# Side-chain replacements in a minibinder against a Bacillales family 2 glycosyl transferase

Target, a family 2 glycosyl transferase from Bacillales (possibly a single domain): MLPKVSIIIPFYNDPYVDQAIVSALYQTYPNVEIIVVDDGSTKHQDVIAPYRSRIIYLGKANGGTGSALNYGIKMATGKYVA

Starting binder, 65 residues: MSREFRLVDKDTGNLIVFIEDGEVIPVNSEDPDFPFSVRVEKKDGRYSLILTDEDGKEYSLPVFL

Here is the predicted structure of the unmutated complex.
């Protein structure tokens, strides 16, 4: 069986985060979970709305990209994390 | 932000794949549970990580650089 891969996408006020989500959704590896970590955004959260049912959305207080990645890794359930 | 991509074994913390600026950087870790060989593919200005299993079947993962 193919091991699960967790894809961690940090998000902070990025109007183009949907492009990263779409890229992850349309890759061919079949066993993925997509985790979007909202690092305390104040705008552009609406960009994610069409994809909410297909991702894991986590919110945290703003702490920078490294803290967002660490939080996503902590919550990830995949054997491998990207 | 850094132009890096990492694939990490969550159980061991071993770095399996490291890509910097579109280039696969050799890593010094082995993970016997990782069943693929890897390469980076660039198509239409986009990078993908291509995983090839022992039967030659290919899968892709996104590379956010």
């Amino acid at each position: 069986m193919l091991p699960k891969v967790s894809i961690i996408i940090p998000f902070y006020n990025d109007p183009y985060v949907d492009q990263a989500i779409v890229s992850a959704l349309y890759q061919t590896y079949p066993n993925v979970e997509i985790i979007v970590v909202d690092d305390g955004s104040t705008k552009h959260q609406d960009v994610i709305a069409p994809y909410r049912s297909r991702i894991i959305y986590l919110g945290k207080a703003n702490g920078g990209t490294g803290s967002a990645l660490n939080y996503g890794i902590k919550m990830a359930t995949g054997k491998y994390v990207a | 932000m850094s132009r890096e991509f990492r694939l990490v074994d969550k159980d061991t913390g071993n770095l399996i794949v490291f890509i910097e600026d579109g280039e696969v950087i050799p890593v010094n870790s082995e993970d016997p549970d990782f069943p693929f060989s890897v390469r980076v593919e660039k198509k239409d200005g986009r990078y993908s990580l291509i995983l090839t299993d022992e039967d030659g079947k290919e899968y892709s993962l996104p590379v956010f650089l």

The site combines target strand residues (V5, I7, I9, Y80, V81, A82), helix residues (A20, A24) and loops that include L2, P3, Q27 to P30 and K79. The binder's first strand pairs with the target backbone around V81, while its fifth strand runs along target Q27 to Y29.

All structures here are computed, and every effect on binding is a prediction drawn from them. Each variant is built on and compared with the reference, the best design up to that point.

## 1. E58→K

Binder E58, in the fifth strand, only grazes target T28. Reversing its charge is predicted to be tolerated, and the reference is unchanged. Lysine makes the same marginal contact, so charge seems to matter little here.

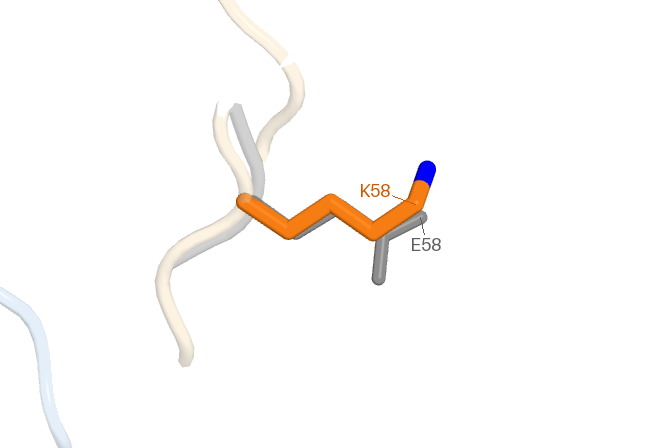
E58→K, with no target residue near enough to draw; close-ups show the old side chain in gray, the new in orange and target residues in blue. These views use one predicted model apiece and draw its polar contacts as dashes; the text goes by what most predictions agree on, which may be fewer bonds.

## 2. L7→N

Binder L7, in the first strand, rests against target Y80 and A82. The variant falls far behind in the prediction and is dropped. No reliable bound arrangement emerges, so its contacts cannot be described. A polar amide is probably a poor substitute for leucine on this largely nonpolar patch.

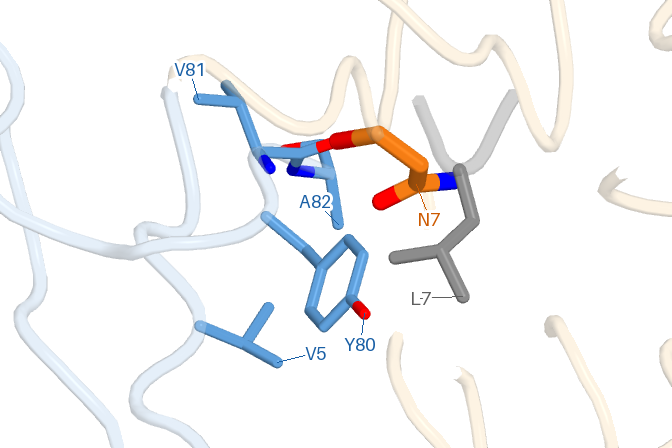
L7→N with target V5, Y80, V81 and A82.

## 3. F34→D

Binder loop residue F34 lies against target Y80 and hydrogen-bonds to it through its backbone. The replacement is expected to hurt and is not kept. Aspartate forms a salt bridge with target K79, but binder D33 loses its own bridge to that lysine and its bond to Y80. Although binder V38 and L51 now reach Y80, the likely net effect is to sacrifice aromatic packing for a salt bridge that has merely moved.

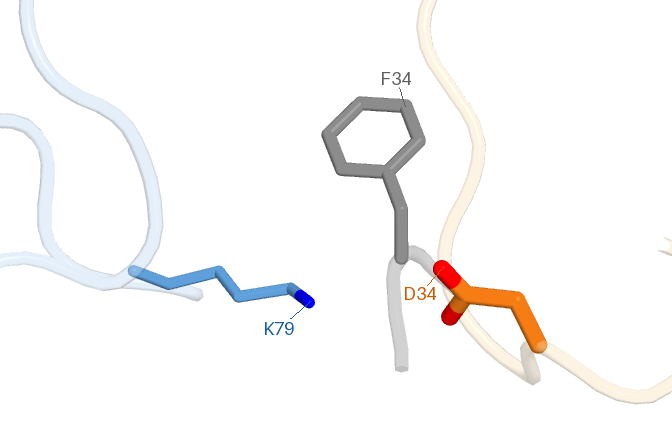
F34→D with target K79, the old binder laid onto the new pose.

## 4. K10→R

Binder loop residue K10 touches target A76 and V81, hydrogen-bonds to the A76 backbone and pairs its own backbone with target K79. The prediction is essentially unchanged, so lysine stays. Arginine preserves these contacts and adds bonds to the backbone of target T77 and G78. Either long, positive side chain apparently serves this loop, and extra hydrogen bonds need not bring a gain.

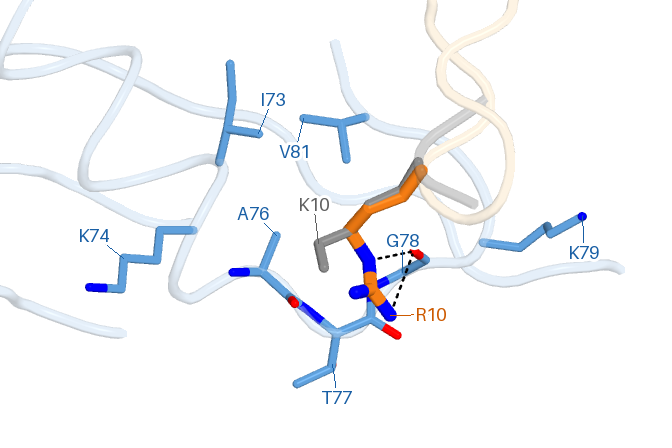
K10→R with target I73, K74, A76, T77, G78, K79 and V81.

## 5. L61→N

In the fifth strand, binder L61 sits on target V5 and Y29. The variant is expected to be a weaker binder and is set aside. Asparagine contacts target Q27 instead, and neighboring binder S60 loses hydrogen bonds to target T28 and Y29. The leucine probably both covers a hydrophobic patch and holds its strand in position for pairing.

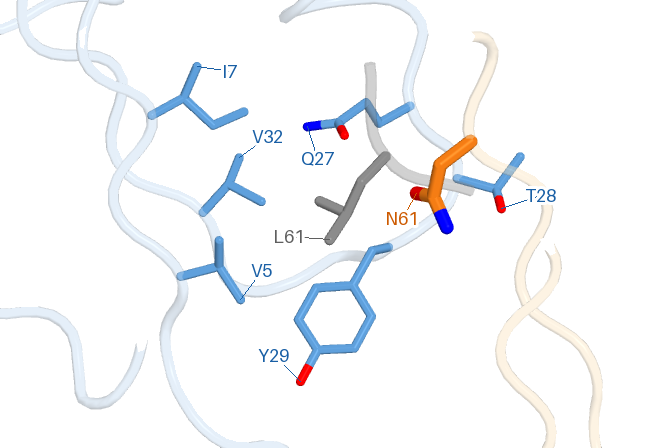
L61→N with target V5, I7, Q27, T28, Y29 and V32.

## 6. V8→I + I19→V

Binder V8 pairs its backbone with target V81, while binder I19, in the second strand, has no lasting target contact. The variant comes out ahead in the prediction and becomes the reference. I8 keeps the pairing, and V19 stays off the interface. Elsewhere, binder D31 gains a hydrogen bond to target Y80 and binder D33 loses its salt bridge to target K79. Both replacements retain β-branched side chains suited to strands, but the contacts do not clearly explain the gain, and neither can be credited alone.

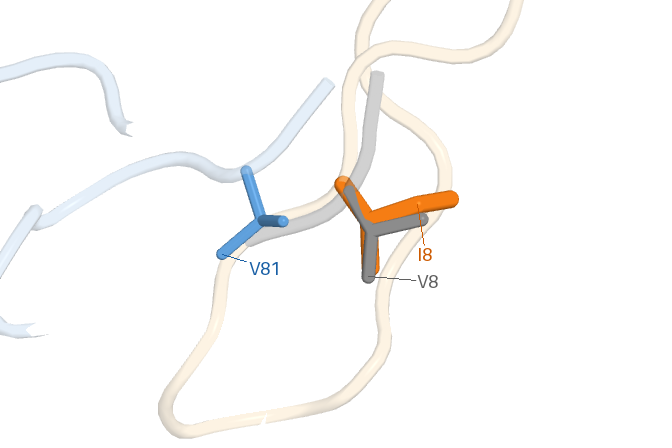
V8→I with target V81.

## 7. L7→F + F36→H

Binder L7 contacts target Y80 and A82, and binder loop residue F36 contacts target L2 and Y29. Together the replacements are predicted to be severely damaging, and both are discarded. F7 keeps leucine's partners and adds target V5, whereas H36 has no stable contact. Binder F34 takes up the patch that F36 vacates, and binder D31 and D33 lose their bonds to Y80. Crowding by the larger F7, loss of hydrophobic cover at position 36, or both could be responsible.

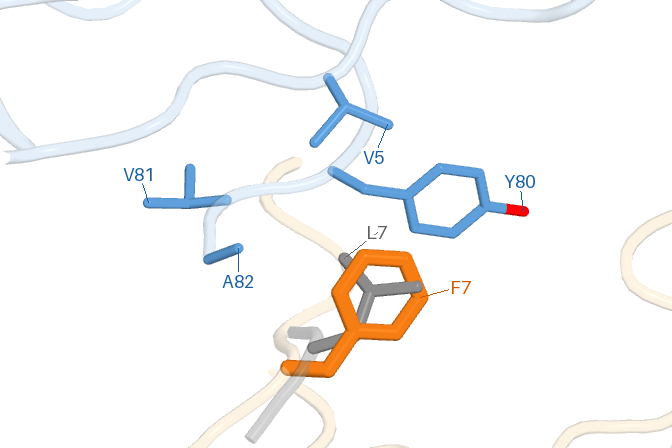
L7→F with target V5, Y80, V81 and A82.

## 8. F5→W

Binder F5, in the first strand, leans on target A82. Tryptophan is predicted to be advantageous here and joins I8 and V19 in the reference. It touches the same alanine, while binder F34 loses its backbone bond to target Y80. The broader ring may cover the small nonpolar side chain more fully, though no new partner appears to account for the gain.

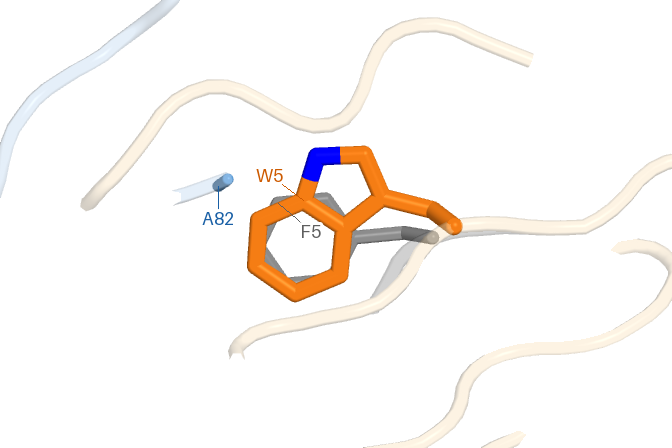
F5→W with target A82.

## 9. D33→P + F64→D

Binder loop residue D33 brushes target P3, K79 and Y80, while binder F64, near the C terminus, lies on target I9 and A20. This variant comes out behind in the prediction and is not retained. P33 skims only Y80, and D64 has no persistent contact. Binder D11 gains a salt bridge to K79, but binder D31, L51 and S60 each lose an interaction. A carboxylate is ill suited to the nonpolar I9 and A20, although proline may also contribute by constraining its loop.

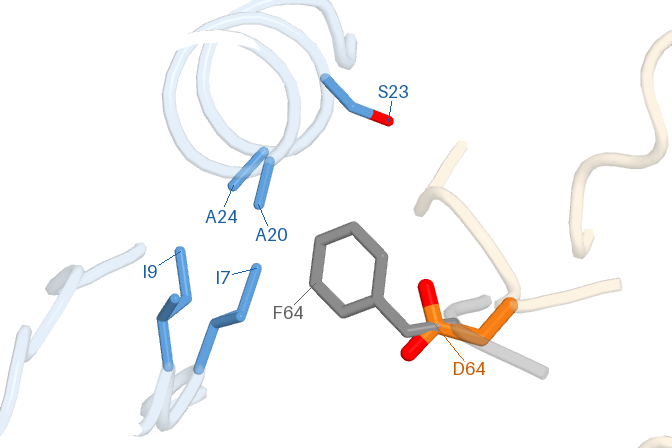
F64→D with target I7, I9, A20, S23 and A24.

## 10. F34→I

In the current reference, binder F34 still rests on target Y80. Isoleucine is expected to hurt badly, so phenylalanine remains. I34 makes no sustained contact, binder D31 loses its bond to Y80, and binder F36 leaves target Y29. A new salt bridge from binder D11 to target K79 does not compensate. With aspartate also unfavorable, the position seems to need the reach and flat face of a ring, which hydrophobicity alone does not supply.

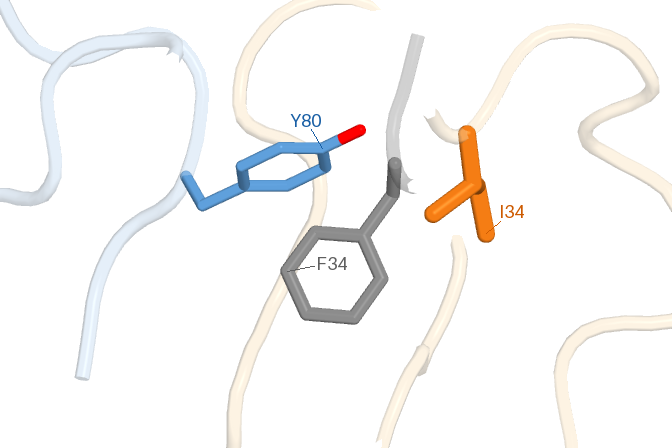
F34→I with target Y80.

## 11. D9→R

Binder D9, in the first strand, forms a salt bridge with target K79 and touches target Y80. The variant is expected to be a stronger binder, and R9 is carried forward. Arginine keeps the Y80 contact but places a positive charge near K79, which would ordinarily be unfavorable. Meanwhile, binder D33 recovers its bridge to K79, and binder K10 gains hydrogen bonds to the backbone of target K74 and A76. These neighboring interactions may outweigh the repulsion.

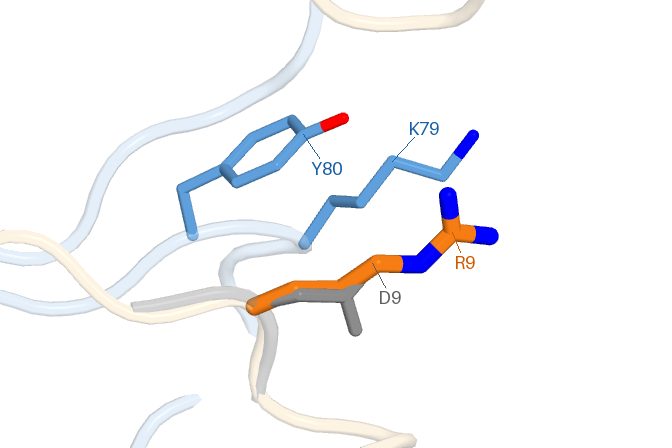
D9→R with target K79 and Y80.

## 12. R3→F + F64→L

Binder R3 lies in a loop without regular target contact, and binder F64 covers target I9 and A20. The pair is predicted to be damaging and is rejected. F3 remains off the interface, L64 only grazes target S23, and binder L65 takes over I9 and A20. Leucine may fill this patch less well than a ring, but a cost from F3 cannot be excluded.

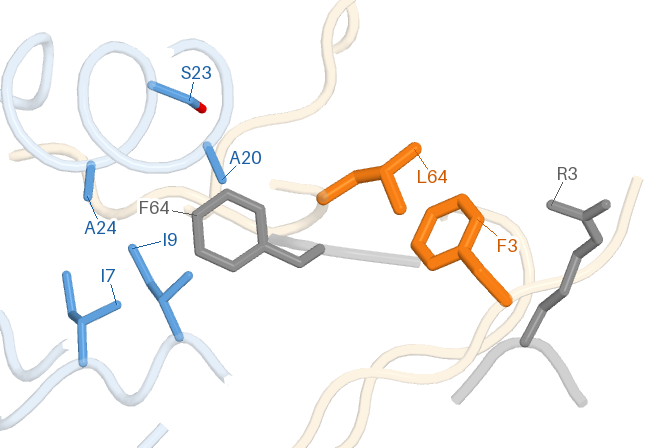
F64→L and R3→F with target I7, I9, A20, S23 and A24.

## 13. N14→D

Binder loop residue N14 does not consistently reach the target. The variant comes out level in the prediction, leaving the reference as it is. Aspartate likewise stays clear, which probably explains the tolerance, and binder K10 loses its packing against target A76 at no evident cost.

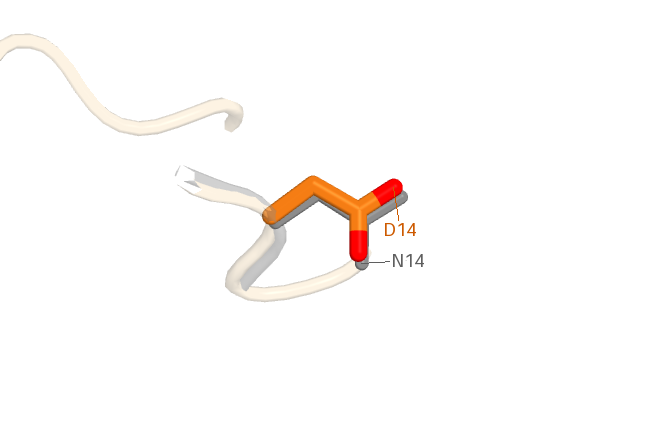
N14→D, with no target residue close enough to draw.

## 14. D55→N

Binder D55 occupies another loop with no lasting target contact. Removing its charge is expected neither to help nor to hurt, and is not adopted. Asparagine is similar in shape and also finds no partner on the target.

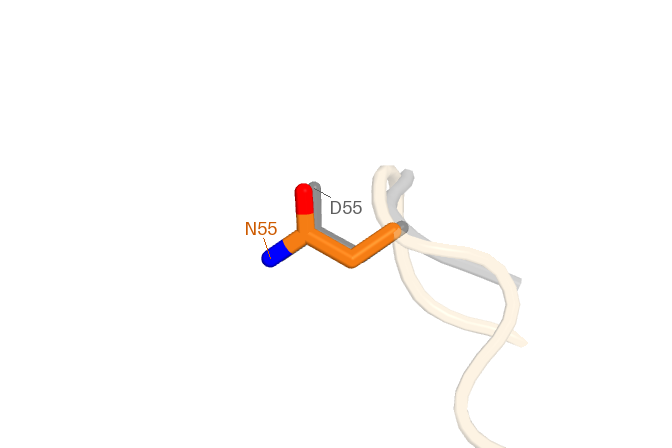
D55→N, with no target residue in drawing range.

## 15. L15→V

Binder L15, just before the second strand, has no stable contact with the target. Valine is predicted to be tolerated, but without a gain L15 stays. The smaller side chain is also off the interface, consistent with a minor role in binding.

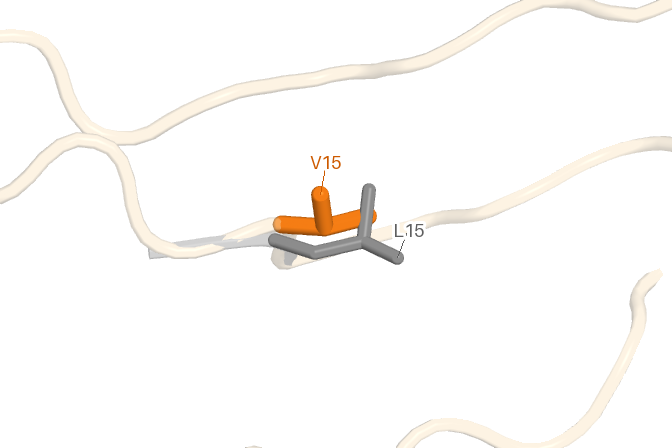
L15→V, with no target residue near enough to show.

## 16. L15→V + F18→E

Neither binder L15 nor binder F18, in the second strand, is in sustained contact with the target. The combination is expected to weaken binding and is dropped. Neither new side chain engages the target, so the contacts offer no explanation. Because L15→V alone is neutral, F18→E is the likelier cause, perhaps because a charge in place of the ring disturbs the binder's own fold.

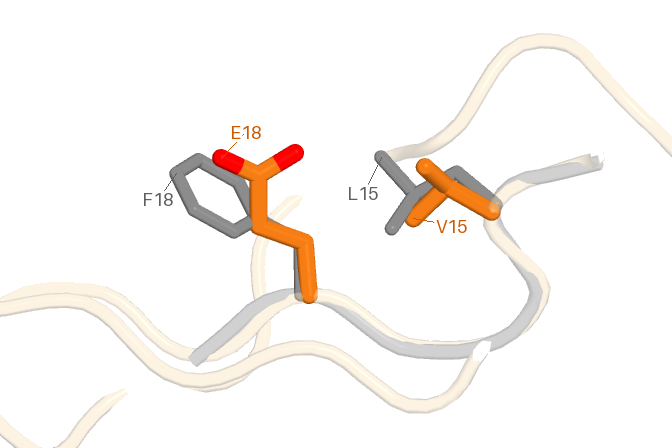
L15→V and F18→E, with no target residue close enough to show.

## 17. D31→I + Y59→N

Binder loop residue D31 touches and hydrogen-bonds to target Y80, while binder Y59, in the fifth strand, spans target L2, Y29 and P30. The prediction puts this variant behind, and the reference stands. I31 has no lasting contact. N59 touches Y29 and bonds to target T28 but no longer reaches L2 or P30, and binder D33 loses its bridge to target K79. The lost Y80 bond and the reduced nonpolar cover are both plausible causes, and this variant cannot separate them.

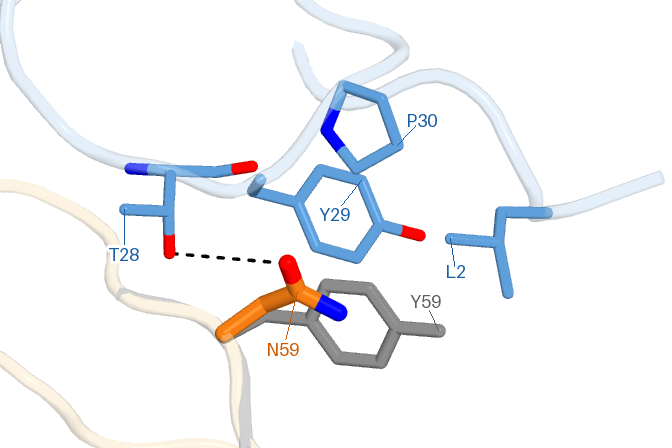
Y59→N with target L2, T28, Y29 and P30.

## 18. P62→A

Binder P62, in the fifth strand, nestles against target I7, A24 and Q27. Alanine is expected to hurt and is not kept. It touches target S23 and bonds to Q27 through its backbone, while binder S60 and L61 lose their bonds to Q27. Binder F64 now reaches I7. The proline ring probably both fills this hollow and fixes the path of the adjoining strand.

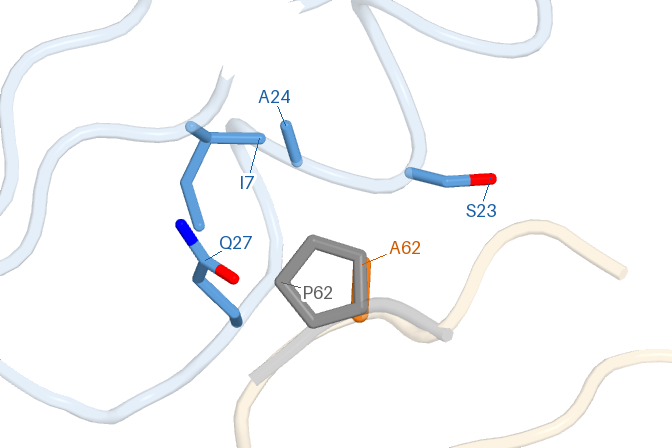
P62→A with target I7, S23, A24 and Q27.

## 19. E4→I

Binder E4, in the first strand, has no regular partner on the target. The replacement makes no appreciable difference in the prediction, so glutamate is retained. Isoleucine finds no partner either, suggesting that this position contributes little to the interface.

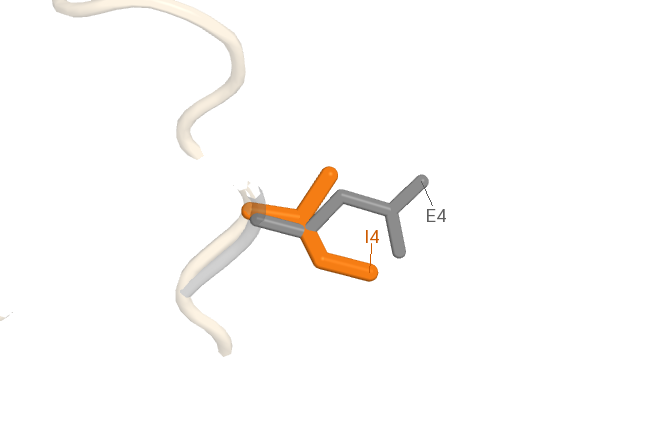
E4→I, with no target residue close enough to draw.

## Best design and what the predictions favor

The best design is variant 11, carrying F5→W + V8→I + D9→R + I19→V. It comes out far ahead of the starting binder in the prediction, with a confidently modeled interface.

Its sequence: MSREWRLIRKDTGNLIVFVEDGEVIPVNSEDPDFPFSVRVEKKDGRYSLILTDEDGKEYSLPVFL

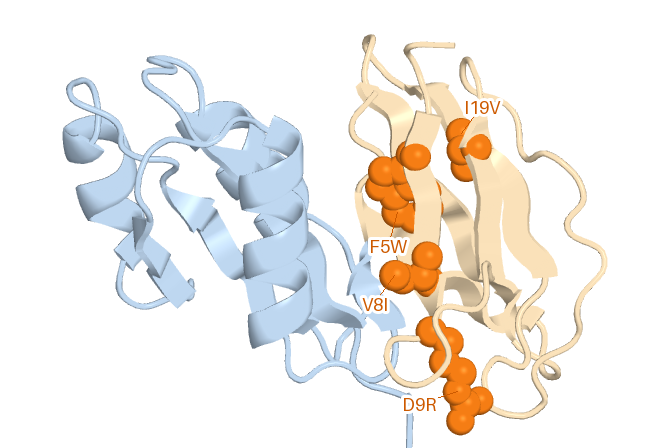
The whole final complex, with the target in pale blue, the binder in pale orange and side chains that differ from the start as orange spheres.

The predictions favor a binder that pairs its backbone with two target segments, K79 to V81 and T28 to Y29, and covers the adjacent nonpolar surfaces. Around target Y80 and A82, they favor tryptophan at binder position 5, leucine at 7 and phenylalanine at 34. Near target K79, binder position 9 does better with arginine than aspartate, with binder D33 supplying the salt bridge, and position 10 accepts lysine or arginine. Binder I8 and V19 are supported only as a pair.

Along the other segment, the predictions favor binder L61 on target V5 and Y29, and binder P62 against target I7, A24 and Q27. Aromatic rings also appear preferable at binder positions 36 and 59, over target L2 and Y29, and at 64, over target I9 and A20, though that evidence comes from combined replacements.

The changes to avoid are polar residues at binder positions 7 and 61, aspartate or isoleucine at 34, alanine at 62 and probably glutamate at 18, even though that position lies off the interface. The replacements tried singly at binder positions 4, 14, 15, 55 and 58 are predicted to be tolerated but bring no gain.